Designing a minibinder against molybdopterin synthase catalytic subunit

The target is a bacterial molybdopterin synthase catalytic subunit.

Target sequence: MATVGMDFCELTTGPINVNLVARRVVPPECGATVTLDGYARRFTKVKTTGEIRETLYLEYEAYEGMALKEMRKLIDAAHSKFEISNIGIVHRTGKLEIGETSVVISVAAPHRKDAFAACEWLIKELKQTVPIWKKEVYADGEAWSEGEAAS

Starting binder sequence: DIKEEIEERAKEWDVDFDDPRAMFAFKYFVRKLLKRNGADPDTLEMEYEDGYLTVRFKKDDNPITIIIKV

The predicted pose of the binder on its target:
């Protein structure tokens, strides 16, 4: 018995089940799924200085109604730009421990090239347009990621 | 077109720009849009008063002002 996949986007305060997101997008006619699992890293290289800082945890905030609207616009735009079947986007908000998933994007498509292209496009657009931002809490202080939605 | 995108999104969001969280979120969106389109996000200024959202920024040293009825 096959389950037909569908598009979806969600915000959640709890742990993300990465495998479940991937399973929800797959219809029987698809030949490929590409899944991005973005998770909290213990050490972060600061782009401007090259300094390595130890992250204790992350905290994500979102303007939830607008974040969901913007993610839906991205899903619709991806269908117009790429030959894909379904897209799932789940972003976590609140406190995340190291190693926990902050964002998952799964794309199902008939052909793998399209799934790869769309998934990369989606994470770039999400970081640039969706009002989700993070605070990184380091061993020696904390900083909000200005203008960035995810790591 | 940057102007059209800002105007469309300001109305589509349909938020209360007197709410500091809404203003912060929209300013965040505009900063990203500016950077993507070669405008200077560090020149962005936004104000809301009496149903009008004013957005100011520079692109190639040219000042741009957008006034939106929201």
């Amino acid at each position: 018995m096959a389950t037909v996949g569908m598009d979806f986007c969600e915000l959640t305060t709890g742990p993300i089940n990465v495998n479940l997101v991937a399973r929800r997008v797959v219809p029987p006619e698809c030949g490929a799924t590409v899944t991005l699992d973005g998770y909290a890293r213990r050490f972060t290289k600061v782009k401007t200085t090259g300094e390595i800082r130890e992250t204790l945890y992350l905290e994500y905030e979102a303007y939830e109604g607008m974040a969901l609207k913007e993610m839906r616009k991205l899903i619709d735009a991806a269908h117009s730009k790429f030959e894909i079947s379904n897209i799932g986007i789940v972003h976590r908000t609140g406190k995340l421990e190291i190693g926990e998933t902050s964002v998952v994007i799964s794309v199902a498509a008939p052909h793998r090239k399209d799934a790869f292209a769309a998934c990369e496009w989606l994470i770039k657009e999400l970081k640039q347009t969706v009002p989700i931002w993070k605070k990184e809490v380091y061993a020696d202080g904390e900083a909000w990621s200005e203008g960035e939605a995810a790591s | 077109d940057i102007k059209e995108e800002i105007e469309e999104r300001a109305k589509e969001w349909d938020v209360d720009f007197d709410d500091p969280r809404a203003m912060f979120a929209f300013k965040y969106f505009v900063r990203k849009l500016l950077k993507r389109n070669g405008a200077d996000p560090d020149t962005l200024e936004m104000e809301y008063e009496d149903g009008y959202l004013t957005v100011r920024f520079k692109k190639d040293d040219n000042p741009i002002t957008i006034i939106i009825k929201v």

All structures and binding effects described here are computed predictions, and none has been measured.

Trial 1 makes the change Trp13Tyr in the binder's first helix, where the tryptophan rests against the target's Met66 and Pro131 and hydrogen bonds to its Glu70. Predicted binding is reduced, and the starting design is kept. The variant cannot be placed reliably on the target, possibly because the smaller ring leaves part of this nonpolar surface uncovered.

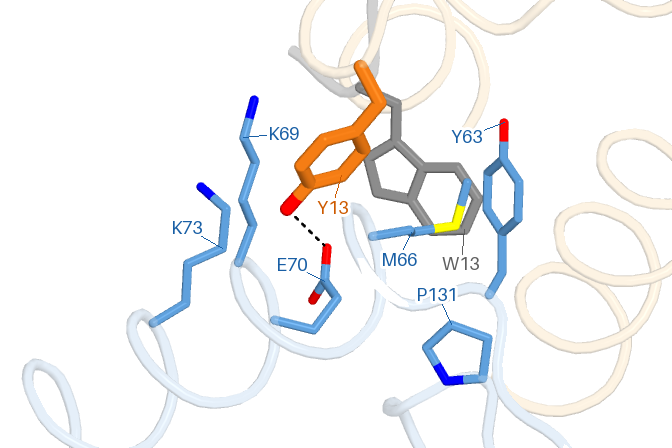
Trp13Tyr, with the old side chain in gray, the new one in orange, and target residues including Met66, Glu70 and Pro131 in blue. Dashes in these pictures mark polar contacts in a single prediction; some don't hold up in repeat predictions, and the text doesn't count them.

Trial 2 tests Lys59His in the binder's second strand, at a residue with no lasting target contact. Predicted binding is essentially unchanged, and the change is not kept. The histidine also stays clear of the target, which probably explains the result, although binder Glu12 picks up a backbone hydrogen bond with target Lys69.

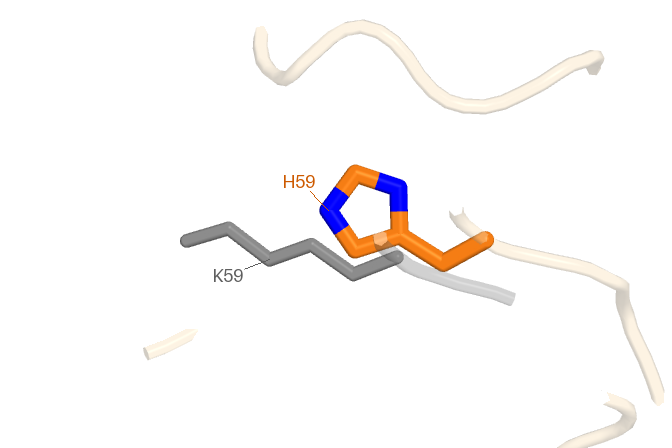
Lys59His, with no target residue near enough to be drawn.

Trial 3 combines Asp18Asn, Tyr28Val, Lys32Leu and Glu47Ser. In the binder's second helix, Tyr28 lies against target Pro131 and Gly147 and hydrogen bonds to the backbone of target Ile132 and Gly147, while Lys32 touches target Gln128. The other two residues make no stable contact. The predicted effect is negative, and the set is dropped. No dependable binding mode emerges. Losing the tyrosine's hydrogen bonds may contribute, but no single change can be blamed.

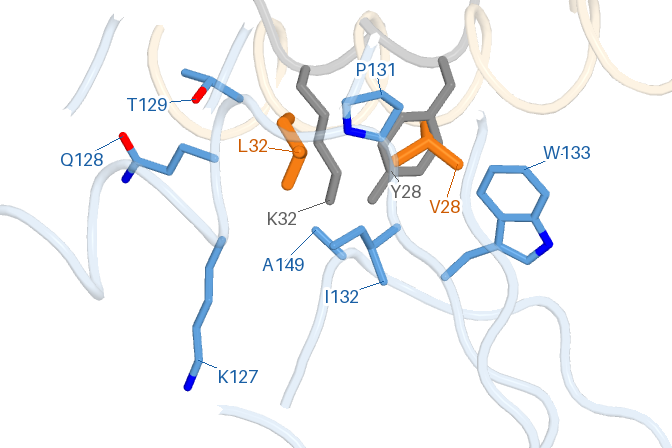
Tyr28Val and Lys32Leu near target Gln128, Thr129, Pro131, Ile132 and Trp133.

Trial 4 brings Trp13Tyr, Tyr28Val and Lys32Leu together with Phe29Trp, in the second helix. The first three old residues cover target Met66, Glu70, Gln128 and the surface around Pro131, whereas binder Phe29 only grazes target Thr129. The result is a predicted gain, and this becomes the best design so far.

Binder Trp29 now reaches target Glu70 and Pro131, and binder Tyr13 lies along target Met66, Lys69 and Glu70, keeping the hydrogen bond to the glutamate. Binder Val28 meets target Pro131, Trp133 and Glu146, and binder Leu32 meets target Gln128 and Thr129. A salt bridge from binder Arg36 to target Glu125 is lost. The large ring at position 29 plausibly makes up for the smaller side chains at 13 and 28, which would explain why changes from earlier losing variants work here, though Phe29Trp is not tested alone.

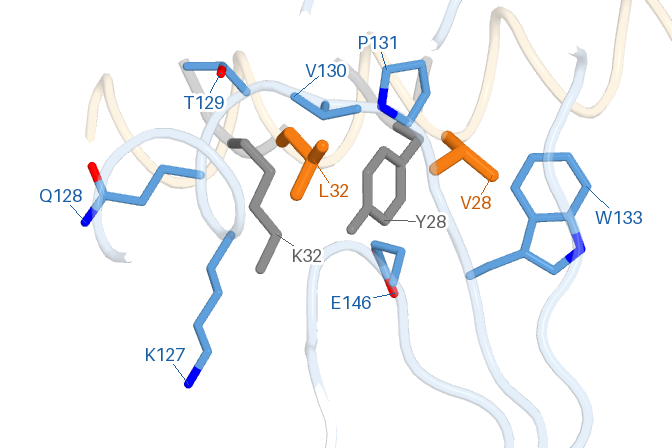
Tyr28Val and Lys32Leu beside target Gln128, Thr129, Pro131, Trp133 and Glu146.

Trial 5 changes the second helix with Arg21Asp, Phe24Val, Lys35Ser and Arg36Ser. Binder Arg21 touches target Tyr63, binder Phe24 touches target Trp133, and binder Arg36 touches target Thr129. The arginines also hydrogen bond to the target backbone, at Ala62 and Gln128 respectively, while binder Lys35 has no regular partner. Predicted binding is greatly reduced, and the changes are discarded. The bound position becomes uncertain, perhaps because shorter side chains weaken both ends of the helix's contact surface at once.

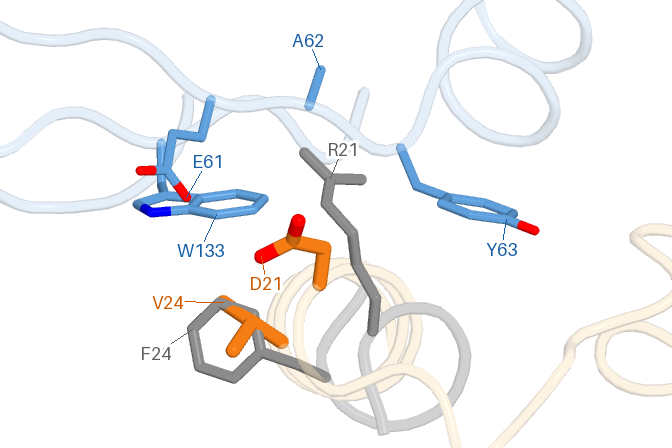
Arg21Asp and Phe24Val with target Glu61, Ala62, Tyr63 and Trp133.

Trial 6 makes Arg21Phe alone, replacing the arginine that contacts target Tyr63 and the backbone of target Ala62. The change is predicted to be beneficial and is carried forward. The phenylalanine gives up the hydrogen bond but touches both Tyr63 and Trp133 of the target. A nonpolar ring probably suits these aromatic neighbours better than a flexible, charged side chain does.

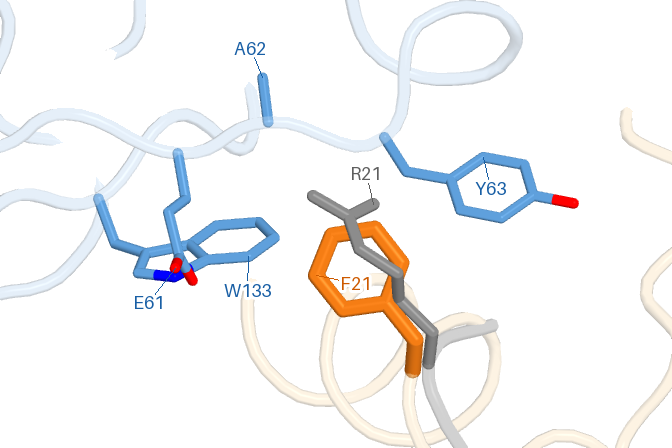
Arg21Phe with target Glu61, Ala62, Tyr63 and Trp133.

Trial 7 pairs Phe24Val with Phe26Ile, replacing second-helix rings that lean on target Trp133 and Met66, respectively. The variant is a poorer predicted binder and is set aside. Both new residues keep those partners, but binder Val15 loses target Met66 and binder Leu32 loses target Val130. Smaller, beta-branched side chains may fill the space less well and are generally less favorable in a helix.

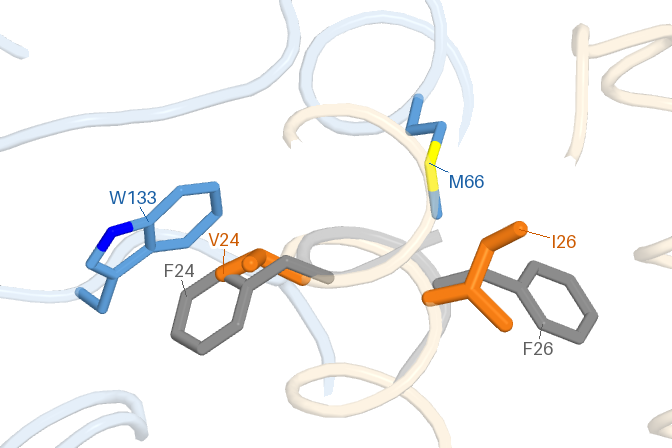
Phe24Val and Phe26Ile with target Met66 and Trp133.

Trial 8 introduces Arg9Ser and Val28Trp. Binder Arg9, in the first helix, forms a salt bridge with target Glu70 and lies against the like-charged target Lys73, while binder Val28 touches target Pro131 and Trp133. A large predicted loss follows, and neither change is kept. The serine has no lasting contact, the tryptophan spreads over target Thr129, Val130, Pro131 and Trp133, and the binder shifts. Its Val15 and Ala25 leave target Met66, and its Trp29 trades target Glu70 for Met66. The lost salt bridge, the added bulk or both could be responsible.

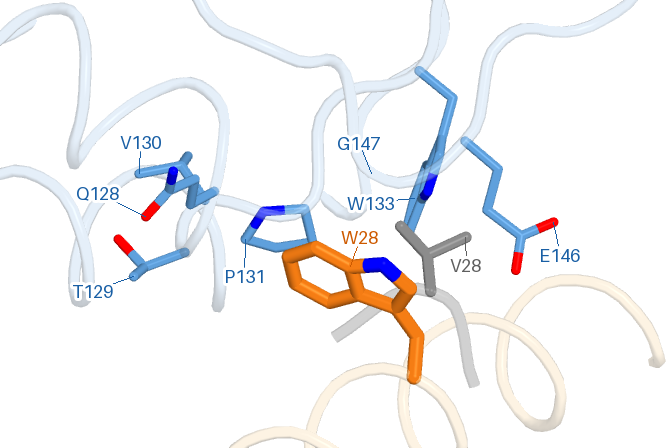
Val28Trp among target residues including Thr129, Val130, Pro131 and Trp133.

Trial 9 tests Arg9Tyr by itself, at the residue paired with target Glu70. The predicted effect is strongly negative, so the arginine stays. No reliable complex is obtained. Tyrosine cannot form a salt bridge, which suggests that the charge pairing matters despite the nearby target Lys73, although a poorly fitting ring could also contribute.

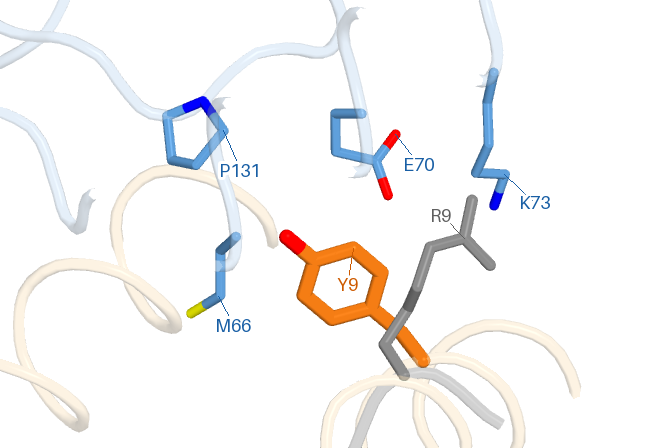
Arg9Tyr with target Met66, Glu70, Lys73 and Pro131.

Trial 10 makes Phe24His and Met46Ala. The phenylalanine touches target Trp133, and the methionine, in the binder's first strand, has no stable target contact. Predicted binding is greatly improved, and both changes enter the best design so far. The histidine still lies against target Trp133, and the alanine stays off the interface. Binder Val15 gains target Tyr63 and binder Phe21 gains target Glu61, while binder Leu32 loses target Val130. A smaller, more polar ring may let its neighbours settle more closely, but the contacts do not account for so large a gain, and either change could be its source.

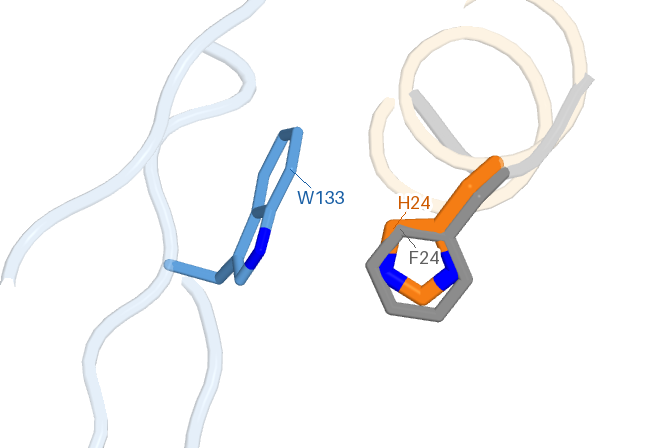
Phe24His beside target Trp133.

Trial 11 is Ala25Gly, at a second-helix residue whose neighbours are target Tyr63, Met66 and Trp133. It is predicted to be strongly deleterious, and alanine is retained. Glycine only brushes target Tyr63, Pro131 and Trp133, and surrounding contacts rearrange, with binder Phe21 losing target Tyr63 and binder Val15 losing target Met66. The alanine's methyl group probably fills a small hydrophobic space, and glycine may also loosen the helix.

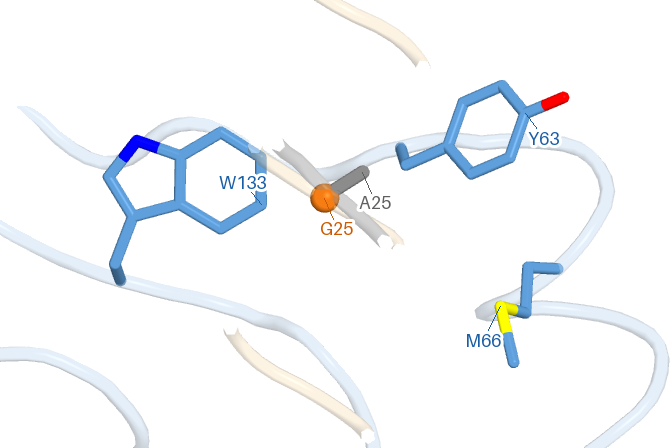
Ala25Gly with target Tyr63, Met66 and Trp133.

Trial 12 combines Val15Ile and Val28Asn. Binder Val15, in the loop between the helices, touches target Tyr63 and Met66, and binder Val28 touches target Pro131, Trp133 and Glu146. This is a much poorer predicted binder and is not kept. It has no well-defined placement. Asparagine may be too polar for the proline and tryptophan surface, or isoleucine may crowd the loop.

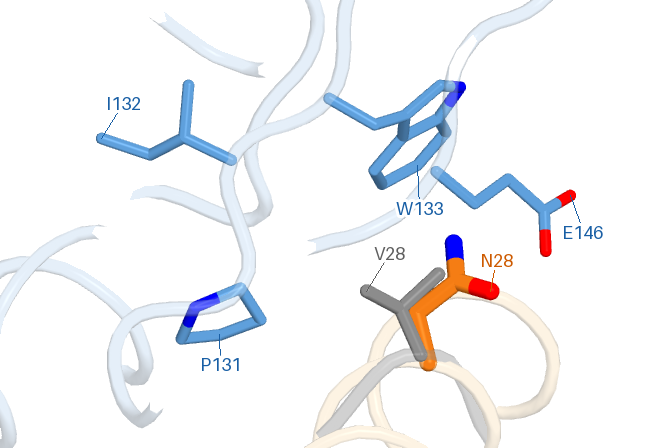
Val28Asn with target Pro131, Ile132, Trp133 and Glu146.

Trial 13 joins Arg9Tyr to Val28Arg, altering the salt bridge partner of target Glu70 and the valine beside target Pro131, Trp133 and Glu146. The predicted loss is large, and the pair is dropped. The binder cannot be positioned with confidence. Arg9Tyr alone already gives a large predicted loss, so this says little about arginine at position 28.

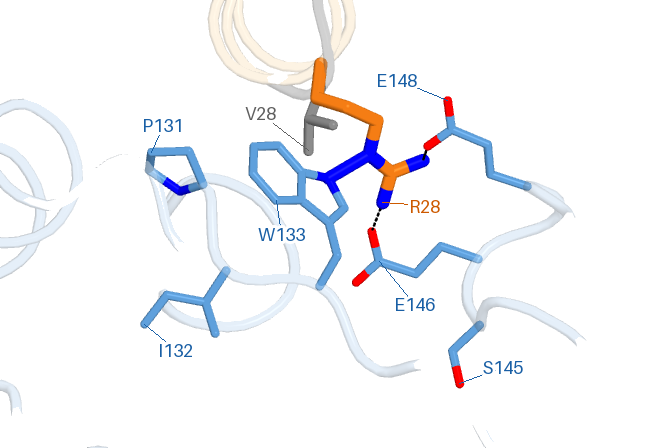
Val28Arg near target Pro131, Trp133, Glu146 and Glu148.

Trial 14 applies Glu12Lys, Phe21Trp, Phe26Leu and Leu32Ala. Binder Glu12, in the first helix, forms a salt bridge with target Lys73. Binder Phe21 touches target Glu61, Ala62, Tyr63 and Trp133, binder Phe26 touches target Met66, and binder Leu32 touches target Gln128 and Thr129. Predicted binding is sharply reduced, leaving the best design so far in place. No trustworthy new contacts can be assigned. Repulsion between the new lysine and target Lys73 is one possible cause, alongside the altered sizes of the nonpolar side chains.

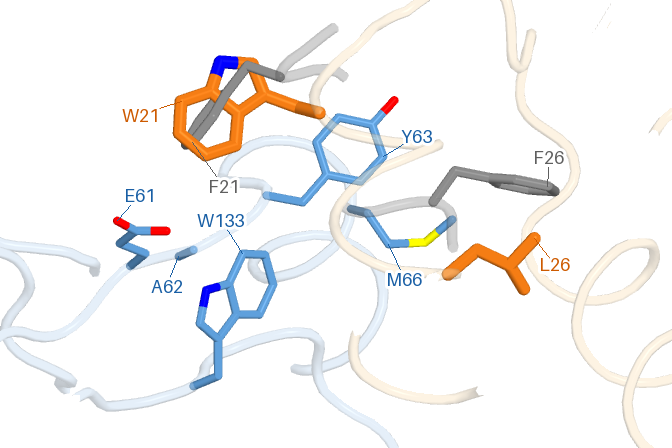
Phe21Trp and Phe26Leu with target Glu61, Ala62, Tyr63, Met66 and Trp133.

Trial 15 makes Arg31Lys in the second helix, where the arginine forms a salt bridge with target Glu146. The change is predicted to be about neutral and is not adopted. The lysine makes no persistent contact, while binder Leu32 regains target Val130. This salt bridge seems to add little, as is common for charge pairs exposed to water, or the regained contact may offset its loss.

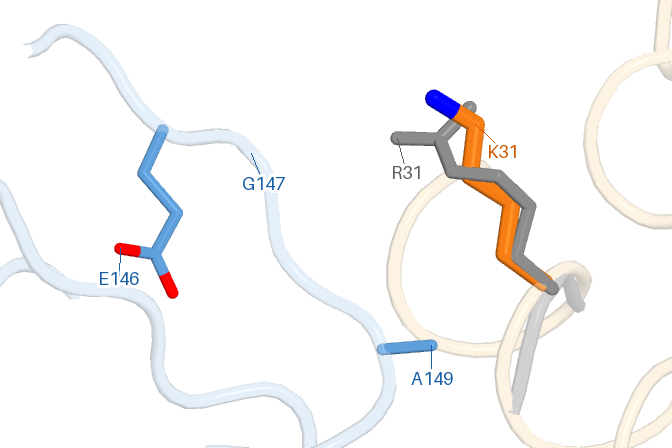
Arg31Lys with target Glu146, Gly147 and Ala149.

Trial 16 tests Tyr13Trp, Ala22Val, Val28Phe and Leu32Trp. On the target, the tyrosine contacts Met66, Lys69 and Glu70, the alanine contacts Tyr63, the valine contacts Pro131, Trp133 and Glu146, and the leucine contacts Gln128 and Thr129. The predicted effect is strongly negative, and none is kept. No clear bound arrangement results. Every replacement is larger than the original, so crowding is a reasonable guess.

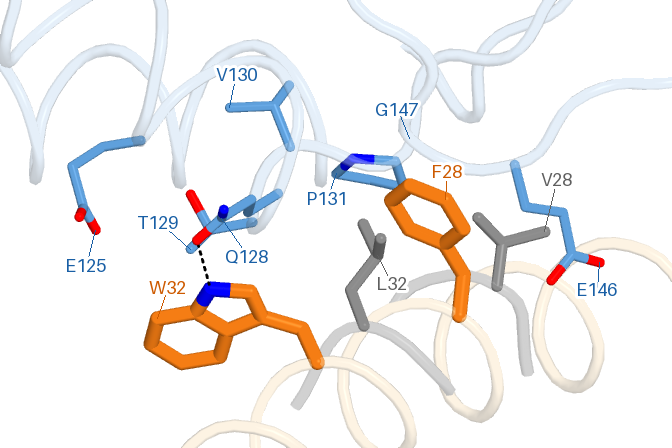
Val28Phe and Leu32Trp near target Gln128, Thr129, Pro131 and Glu146.

Trial 17 is Arg31Pro, again replacing the partner of target Glu146. It brings a large predicted loss and is discarded. The complex is no longer reliably defined. Since lysine gives up the same salt bridge at little predicted cost, the likely cause is the backbone: proline lacks the amide hydrogen that a helix needs and could distort the binder's main contact helix.

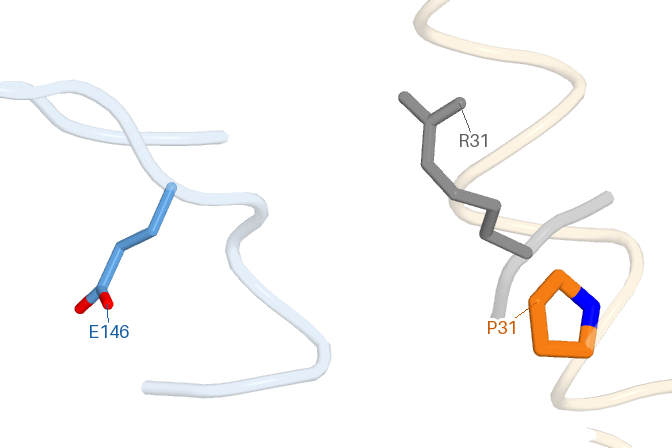
Arg31Pro beside target Glu146.

Trial 18 combines Phe21His and His24Arg. Both old residues touch target Trp133, and the phenylalanine also covers target Glu61, Ala62 and Tyr63. Predicted binding is reduced, and the changes are not retained. Yet binder Arg24 forms salt bridges with target Glu61 and Glu146, binder His21 hydrogen bonds to the backbone of target Ala62, and both still reach target Trp133. Binder Arg36 loses target Gln128. The added polar contacts may not repay the cost of stripping water from these groups and giving up the nonpolar ring.

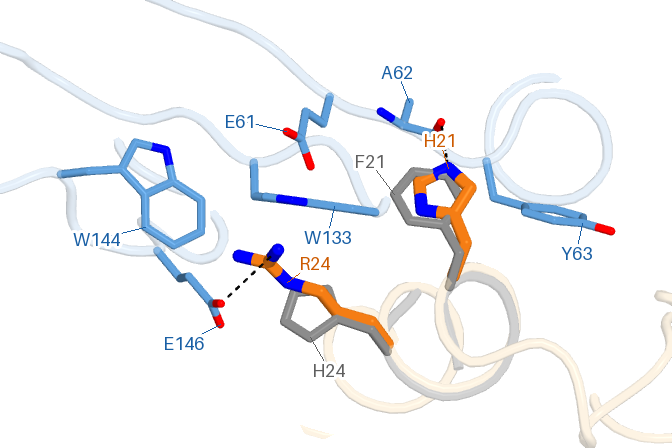
Phe21His and His24Arg near target Glu61, Ala62, Tyr63, Trp133 and Glu146.

Trial 19 makes His24Glu, Ala25Leu, Phe26Leu and Leu32Val. Between them, the first three old residues cover target Tyr63, Met66 and Trp133, while binder Leu32 touches target Gln128 and Thr129. The set is predicted to be strongly deleterious and is dropped. No convincing placement is found. Leucine may be too large for the space at position 25, though the other changes could share the responsibility.

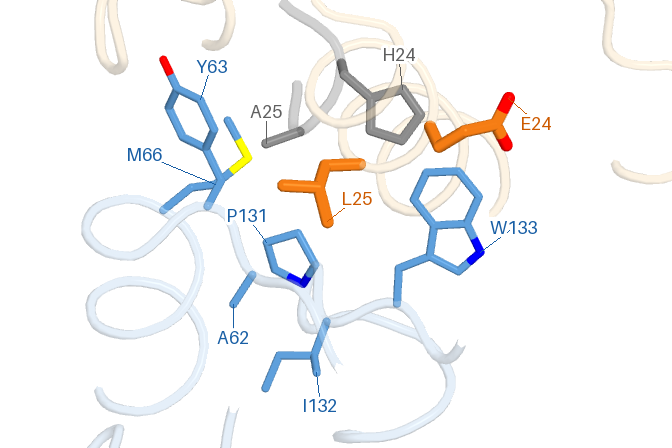
Ala25Leu and His24Glu near target Tyr63, Met66, Pro131 and Trp133.

The best design overall comes from trial 10 and carries Trp13Tyr, Arg21Phe, Phe24His, Tyr28Val, Phe29Trp, Lys32Leu and Met46Ala. It is a much better predicted binder than the starting design, and its interface is modelled with confidence.

Final binder sequence: DIKEEIEERAKEYDVDFDDPFAMHAFKVWVRLLLKRNGADPDTLEAEYEDGYLTVRFKKDDNPITIIIKV

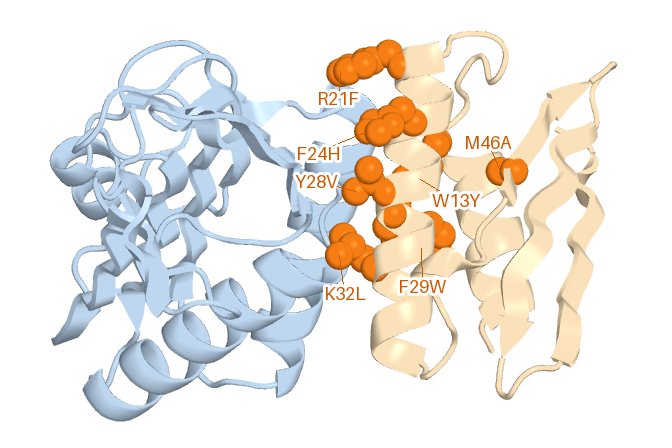
The final complex, with the target in pale blue, the binder in pale orange and the side chains that differ from the start as orange spheres.

The predictions favor a binder that covers the target's Tyr63, Met66, Pro131 and Trp133 with closely fitted, mostly nonpolar side chains on an intact helix. Single changes support phenylalanine over arginine at binder position 21 and alanine over glycine at 25. Combined changes point, less directly, to histidine at 24, phenylalanine at 26, and the binder's Tyr13, Val28, Trp29 and Leu32 as a group, with its small Val15 and Ala22 lying against target Tyr63. On the first helix, the predictions favor keeping Arg9 opposite target Glu70. Binder Glu12 pairs with target Lys73 but is not tested alone, and the salt bridge from binder position 31 appears dispensable.

The predictions argue against glycine at binder position 25, proline at 31 and tyrosine at 9. Bulky or polar replacements for binder Val28 occur only in poorer predicted binders, though always alongside other changes. Trading the binder's Phe21 and His24 for extra polar contacts around target Trp133 is also disfavored.